Substitutions in a nanobody designed against a Prolixibacteraceae DUF2442 domain-containing protein

Target sequence: MDTVLSAKNRAKKRKDNSENKVEKKTIKVENARYVDGYKIEIEFNDHSFKTIDFGIFLTNRPHPQYNKYNDTELFKQFKIEDGNLVWGENWDLIFPVIQLYRGNINV

Starting nanobody (VHH) sequence: EVQLVESGGGLVQTGGSLRLSCTASGSFARLDIMGWYRQVPGTQYELVAGIFNPDYKRYEDSVKGRFTISRDNAKNTLYLQMNSLKPEDTGMYYCAGRTPSDPFRSWGQGTQVTVSS

The modelled site centred on target loop residues Asn90, Trp91 and Ile94 to Pro96, bordered by the acidic Glu81, Asp82 and Glu89. The binder met it with all three CDRs and part of its framework. Every structure and binding outcome described here was computed, not measured. Residues were numbered sequentially along each chain, not by an antibody scheme. Each mutant was built on and compared with the reference, the best design up to that point.

1. Gly50→Glu (CDR2) was predicted to leave the reference much the better binder. Binder Gly50 had only grazed target Trp91, and the mutant could not be placed reliably on the target. A long, charged side chain probably had no room beside that ring.

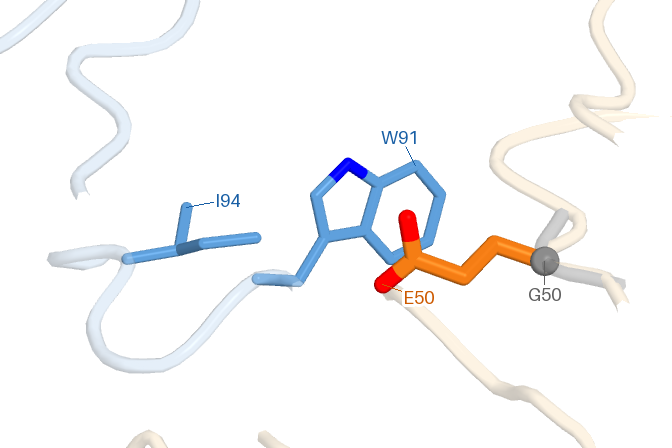
Gly50→Glu laid onto the reference pose near target Trp91 and Ile94, with the old side chain gray, the new one orange and target residues blue. Throughout, dashed lines are the polar contacts of just the one model drawn; some don't hold up in repeat predictions, and the text doesn't count them.

2. In terms of predicted binding, Arg58→Phe (CDR2) was a large step backward. Binder Arg58 had lain against target Trp91, formed a salt bridge with Glu81 and hydrogen-bonded to the Glu89 backbone. No dependable pose emerged for the mutant, suggesting that a bulky apolar ring suited this acidic edge poorly.

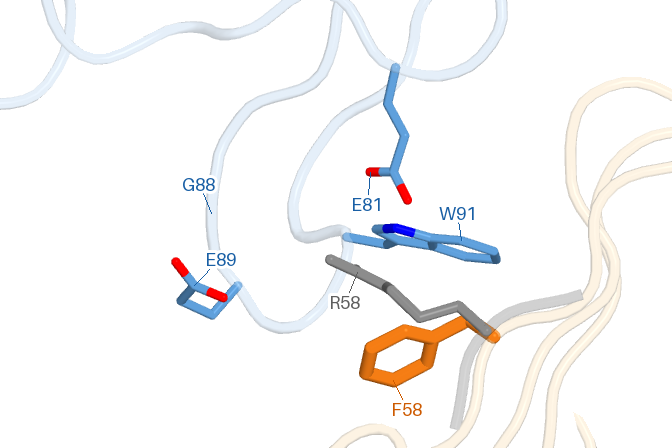
Arg58→Phe laid onto the reference pose, with target Glu81, Glu89 and Trp91.

3. The Phe52→Leu form (CDR2) was predicted to grip the target more tightly and became the reference. Leucine kept the phenylalanine's contacts with target Glu81, Asn84, Trp91 and Ile94 but not Asp82, whose backbone gained a hydrogen bond from binder Asn53. The smaller side chain may have let the loop settle more comfortably.

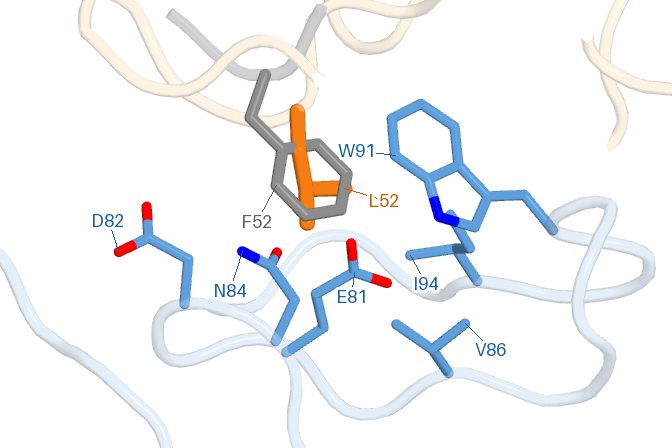
Phe52→Leu with target Glu81, Asp82, Asn84, Trp91 and Ile94.

4. For Tyr56→Phe (CDR2), predicted affinity fell sharply. Removing the hydroxyl removed the hydrogen bond to target Glu81. The ring newly touched target Asn84 and Trp91, while binder Leu52 lost contact with those residues and Glu81. Extra ring contact apparently could not replace the polar anchor.

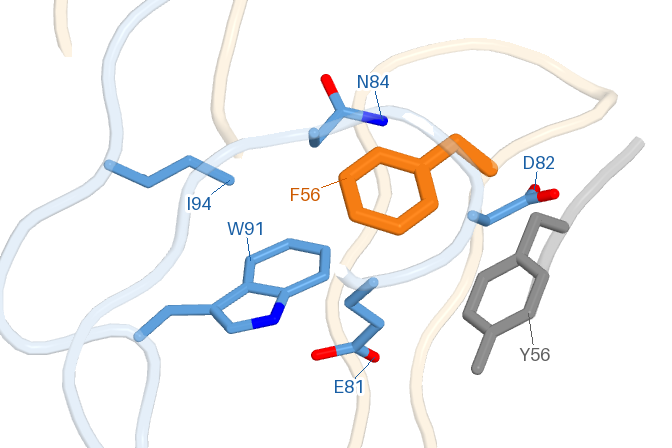
Tyr56→Phe with target Glu81, Asp82, Asn84 and Trp91.

5. With Arg58→Lys, the mutant was expected to match the reference, which was retained. Lysine preserved the salt bridge to target Glu81, the Glu89 backbone hydrogen bond and the Trp91 contact, and added a salt bridge to Glu89. Another long, basic side chain thus seemed able to do arginine's job.

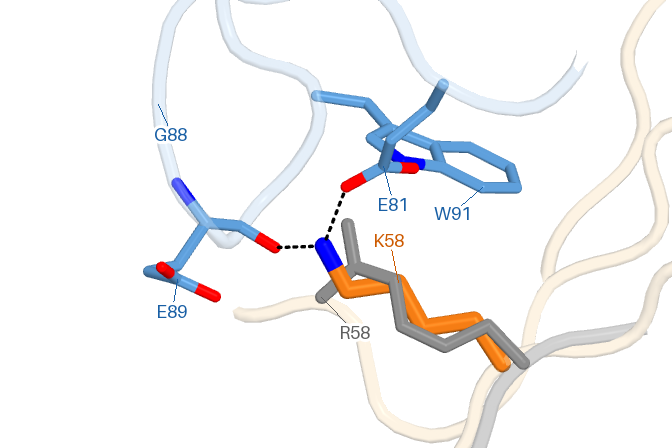
Arg58→Lys with target Glu81, Glu89 and Trp91.

6. Arg58→Tyr was a major setback for modelled binding. Of the arginine's target partners, tyrosine kept only Trp91. The pose shifted, and binder Asn53 lost its hydrogen bonds to target Asp82. As with phenylalanine, a rigid ring appeared to fit badly here.

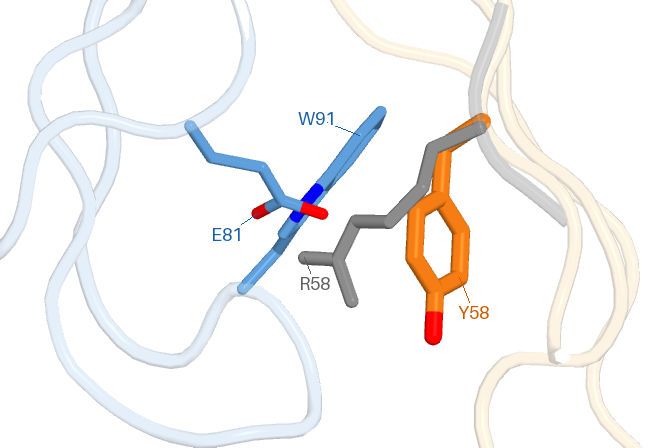
Arg58→Tyr with target Glu81 and Trp91, the old binder laid onto the new pose.

7. The Pro54→Ser form (CDR2) was computed to hold the target more firmly and was carried forward. Proline had made no consistent contact, whereas serine hydrogen-bonded to target Asp82, replacing binder Asn53 in that role. Binder Ile33 also reached target Phe95 and Pro96, and binder Tyr45 gained a backbone hydrogen bond to target Gln65. A small donor plausibly suited the exposed carboxylate.

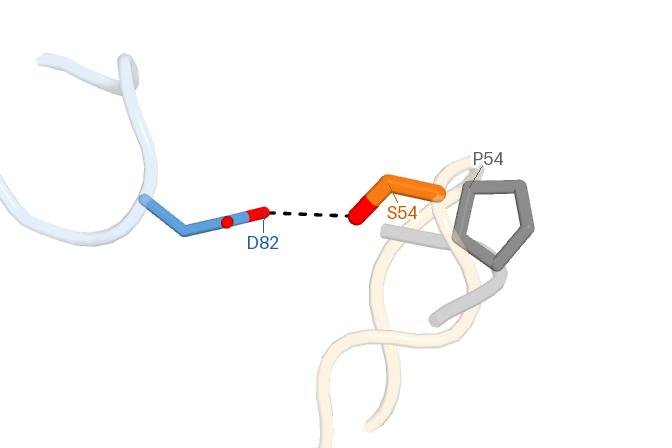
Pro54→Ser with target Asp82.

8. For the reversion Leu52→Phe, predicted affinity dropped. Leucine had by then rested on target Asp82 and Trp91, and phenylalanine additionally reached Glu81, Asn84 and Ile94. However, binder Tyr56 lost target Trp91 and binder Ile33 lost target Phe95, so the larger ring may have made its contacts at its neighbours' expense.

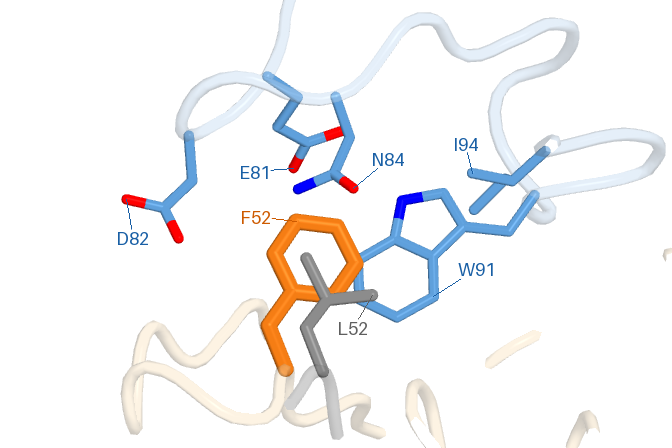
Leu52→Phe with target Glu81, Asp82, Asn84, Trp91 and Ile94.

9. Ile51→Met (CDR2) was predicted to yield an equivalent binder and was not adopted. Both side chains merely brushed target Trp91, consistent with a minor role in recognition.

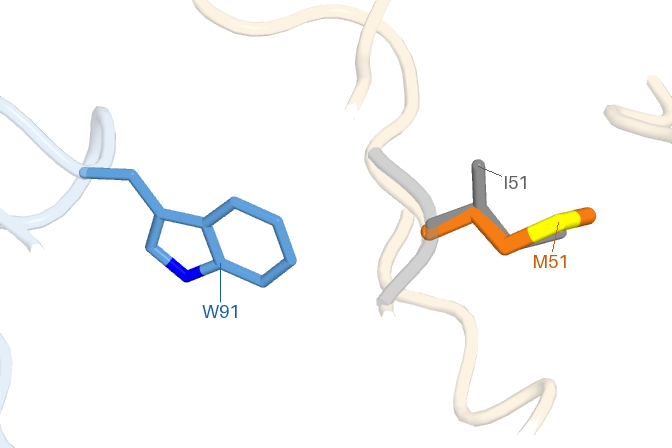
Ile51→Met with target Trp91.

10. In terms of computed binding, Tyr56→Lys was far behind the reference. Tyrosine had hydrogen-bonded to target Glu81 and lain against Glu81, Asp82 and Trp91, whereas lysine touched only Asp82. Despite the acidic surroundings, it formed no salt bridge. Together with the phenylalanine mutant, this suggested that the ring-mounted hydroxyl mattered.

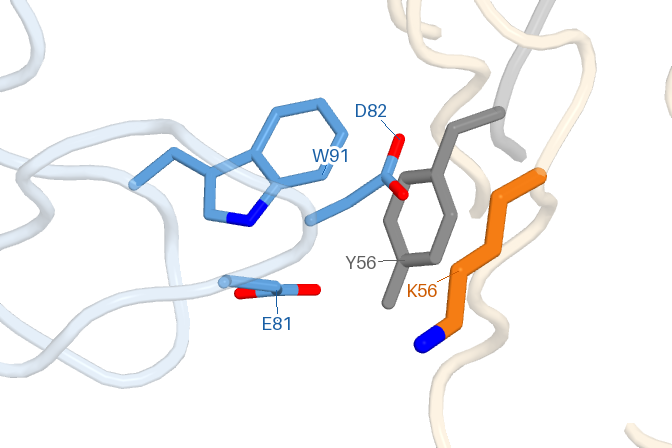
Tyr56→Lys with target Glu81, Asp82 and Trp91.

11. The Asp32→Ile form (CDR1) was predicted to grip less tightly. Isoleucine turned a glancing contact with target Pro96 into a close one, but binder Tyr56 lost contact with target Trp91. These changes did not clearly explain the decline.

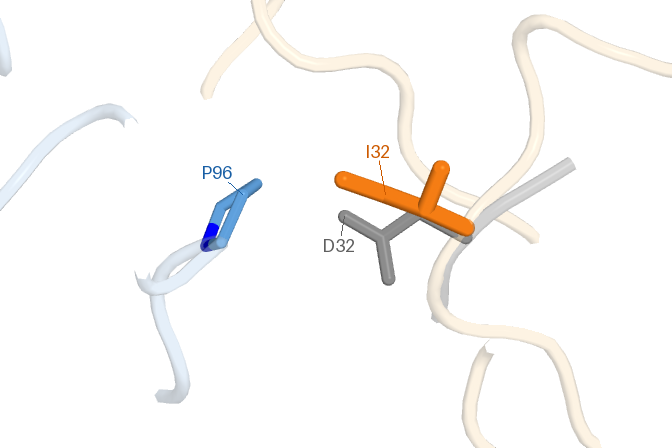
Asp32→Ile with target Pro96.

12. For Arg105→His (CDR3), predicted affinity stayed level, and arginine was kept. Arginine had hydrogen-bonded to the backbone of target Trp91; histidine bonded to that of Asp92 and leaned on target Tyr66. One polar link to this loop seemingly substituted for another.

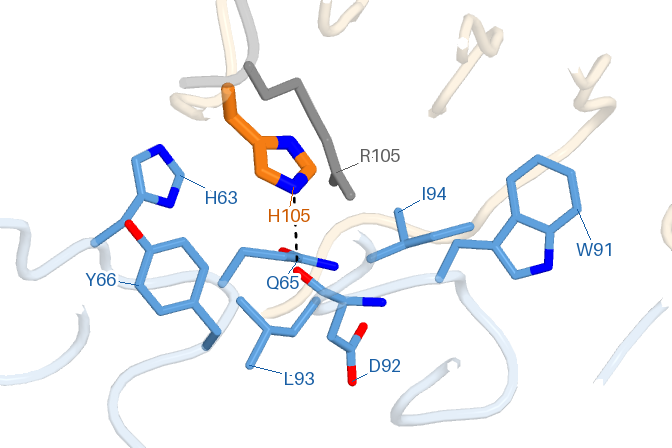
Arg105→His with target Tyr66, Trp91 and Asp92.

13. Thr99→Ser (CDR3) was expected to bind about as well as the reference, which stood. Threonine had skirted target Pro96 and Gln99, and serine skirted only Pro96. Changes elsewhere may have cancelled out: binder Gln44 gained a hydrogen bond to target Asp92, while binder Arg58 lost its salt bridge to target Glu89.

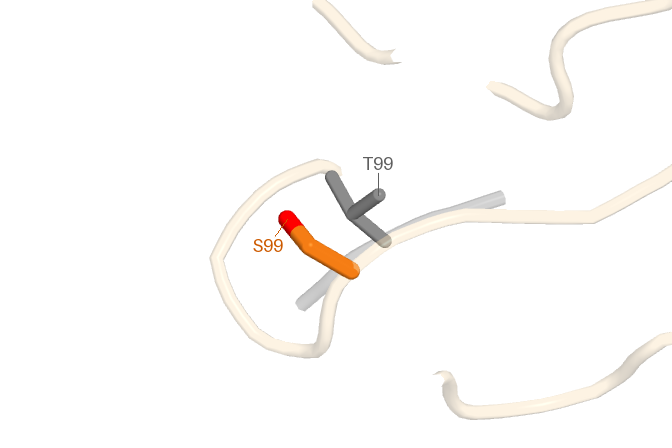
Thr99→Ser, with no target residue close enough to be drawn.

14. Arg58→Ile was a large loss for predicted binding. In the reference, arginine bridged target Glu81 and Glu89, despite lying near the like-charged target Lys79. The mutant gave no trustworthy pose, probably because isoleucine put apolar bulk beside the carboxylates.

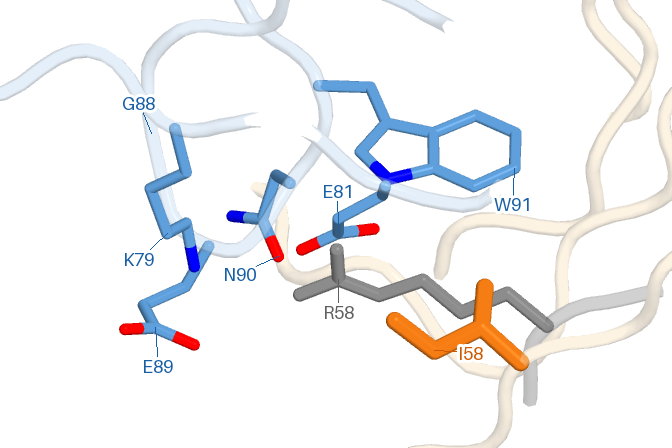
Arg58→Ile with target Lys79, Glu81, Glu89 and Trp91.

15. The Ser101→Thr form (CDR3) was modelled as gripping just as tightly and was not carried forward. Either residue made only marginal contact with target Gln99, so the added methyl group presumably had little to engage.

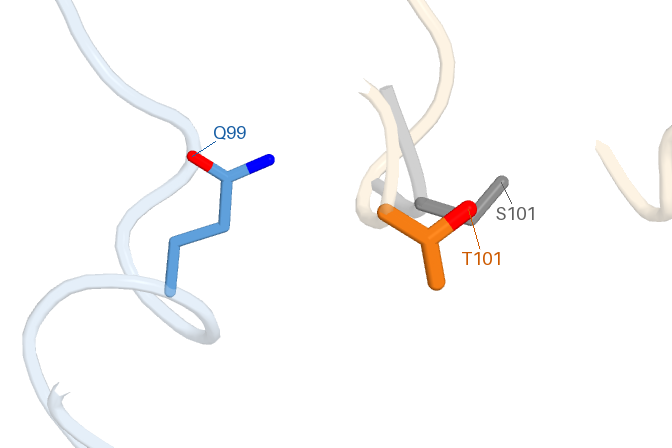
Ser101→Thr with target Gln99.

16. For Leu52→Ile, computed affinity fell. Isoleucine kept target Trp91 but lost Asp82, and the pose moved. Binder CDR3 gained contacts with target Phe57 and His63, while binder Ile33 lost target Phe95 and Pro96. Because the two side chains are isomers, the position of the branch was the likely cause.

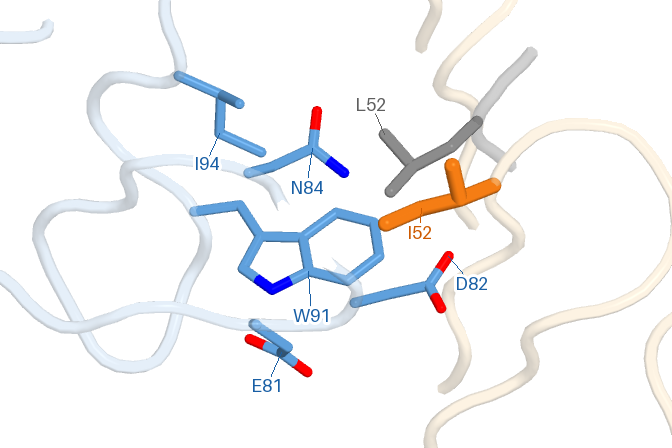
Leu52→Ile with target Asp82, Asn84, Trp91 and Ile94.

17. With Arg58→Glu, the reference was predicted to remain by far the stronger binder. The mutant could not be modelled convincingly on the target. Replacing the salt-bridge partner of target Glu81 and Glu89 with another carboxylate probably turned attraction into repulsion.

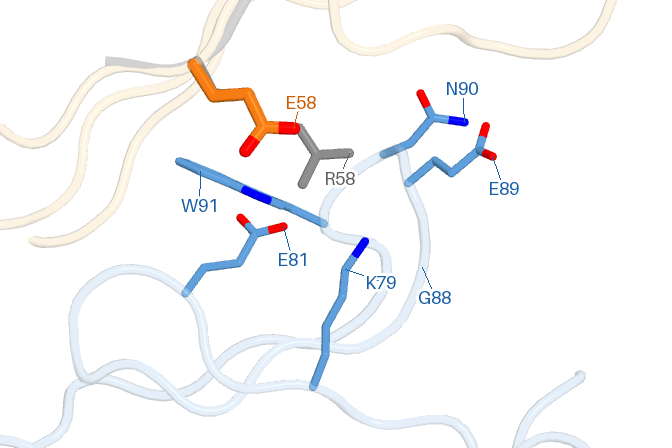
Arg58→Glu with target Lys79, Glu81, Glu89 and Trp91.

18. In terms of predicted binding, Arg98→Phe (CDR3) was an improvement, and it entered the reference. Arginine had touched target Phe95 and Pro96 and hydrogen-bonded to Gln99 and the Ile94 backbone. Phenylalanine gave up those bonds and sat against Ile94 and Pro96, while binder Pro103 gained contacts with target Gln99 and Asn104. Although binder Ile33 and Tyr37 also lost interactions, an aromatic ring appeared to suit this apolar patch better than a charge did.

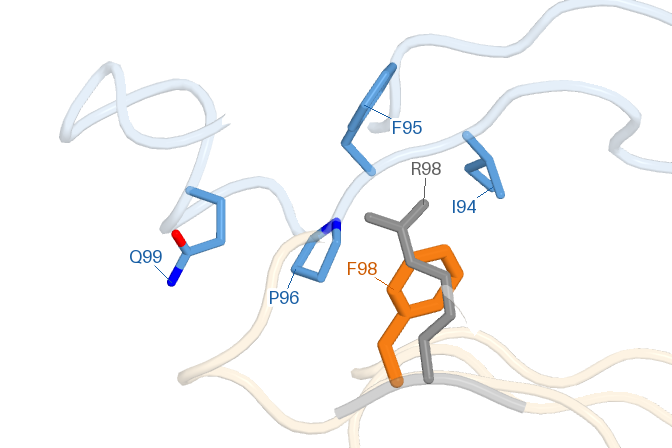
Arg98→Phe with target Ile94, Phe95, Pro96 and Gln99.

19. The Arg58→Thr form was predicted to grip about as tightly as the reference, and arginine was retained. Threonine kept only the contact with target Trp91, so the salt bridges to Glu81 and Glu89 were dispensable in this background. The contacts did not explain why. A small polar residue may have avoided the penalties of bulk or negative charge, or binder Phe98, absent from the earlier mutants at position 58, may have compensated.

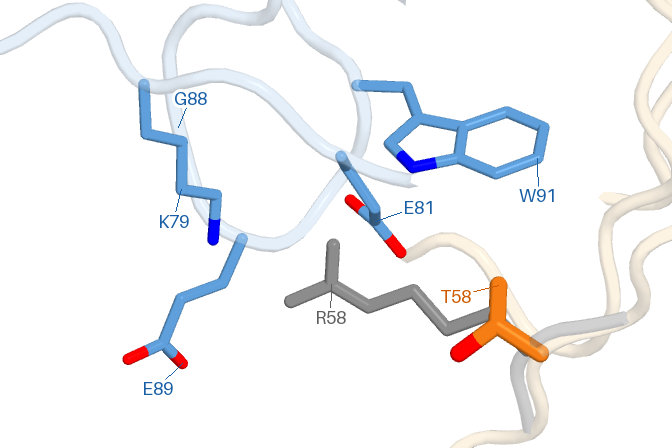
Arg58→Thr with target Lys79, Glu81, Glu89 and Trp91.

The best design overall was Phe52→Leu/Pro54→Ser/Arg98→Phe. It was predicted to bind far better than the starting nanobody, and its interface was modelled with confidence.

Final sequence: EVQLVESGGGLVQTGGSLRLSCTASGSFARLDIMGWYRQVPGTQYELVAGILNSDYKRYEDSVKGRFTISRDNAKNTLYLQMNSLKPEDTGMYYCAGFTPSDPFRSWGQGTQVTVSS

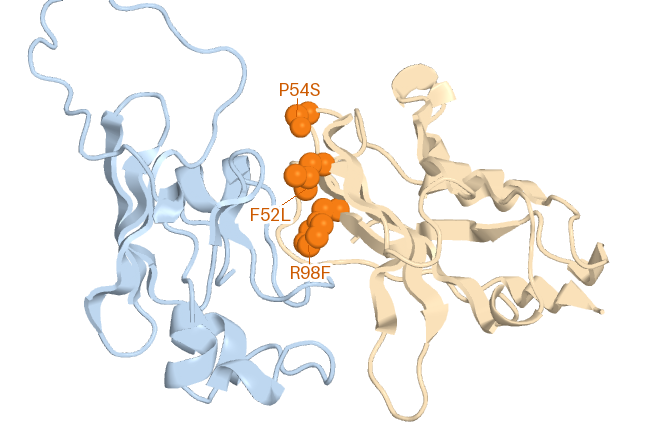
The final complex, with the target pale blue, the binder pale orange and side chains that differ from the start as orange spheres.

Overall, the predictions favoured a binder that covered the target's apolar centre and met its acidic border with well-placed polar groups. Binder Ile33, Leu47 and Leu52 surrounded target Trp91, with leucine preferred to phenylalanine or isoleucine at 52, and binder Phe98 covered target Ile94 and Pro96. At the border, the favoured binder residues were tyrosine at 56, bonded to target Glu81, and serine at 54, bonded to target Asp82. Binder position 58 accepted arginine or lysine, which paired with target Glu81 and Glu89, or the small, polar threonine in the final background. The binder substitutions tried at 51, 99, 101 and 105 made little difference. The predictions argued against glutamate in place of binder Gly50, isoleucine at 32, phenylalanine or lysine at 56, and aromatic, bulky aliphatic or acidic side chains at 58.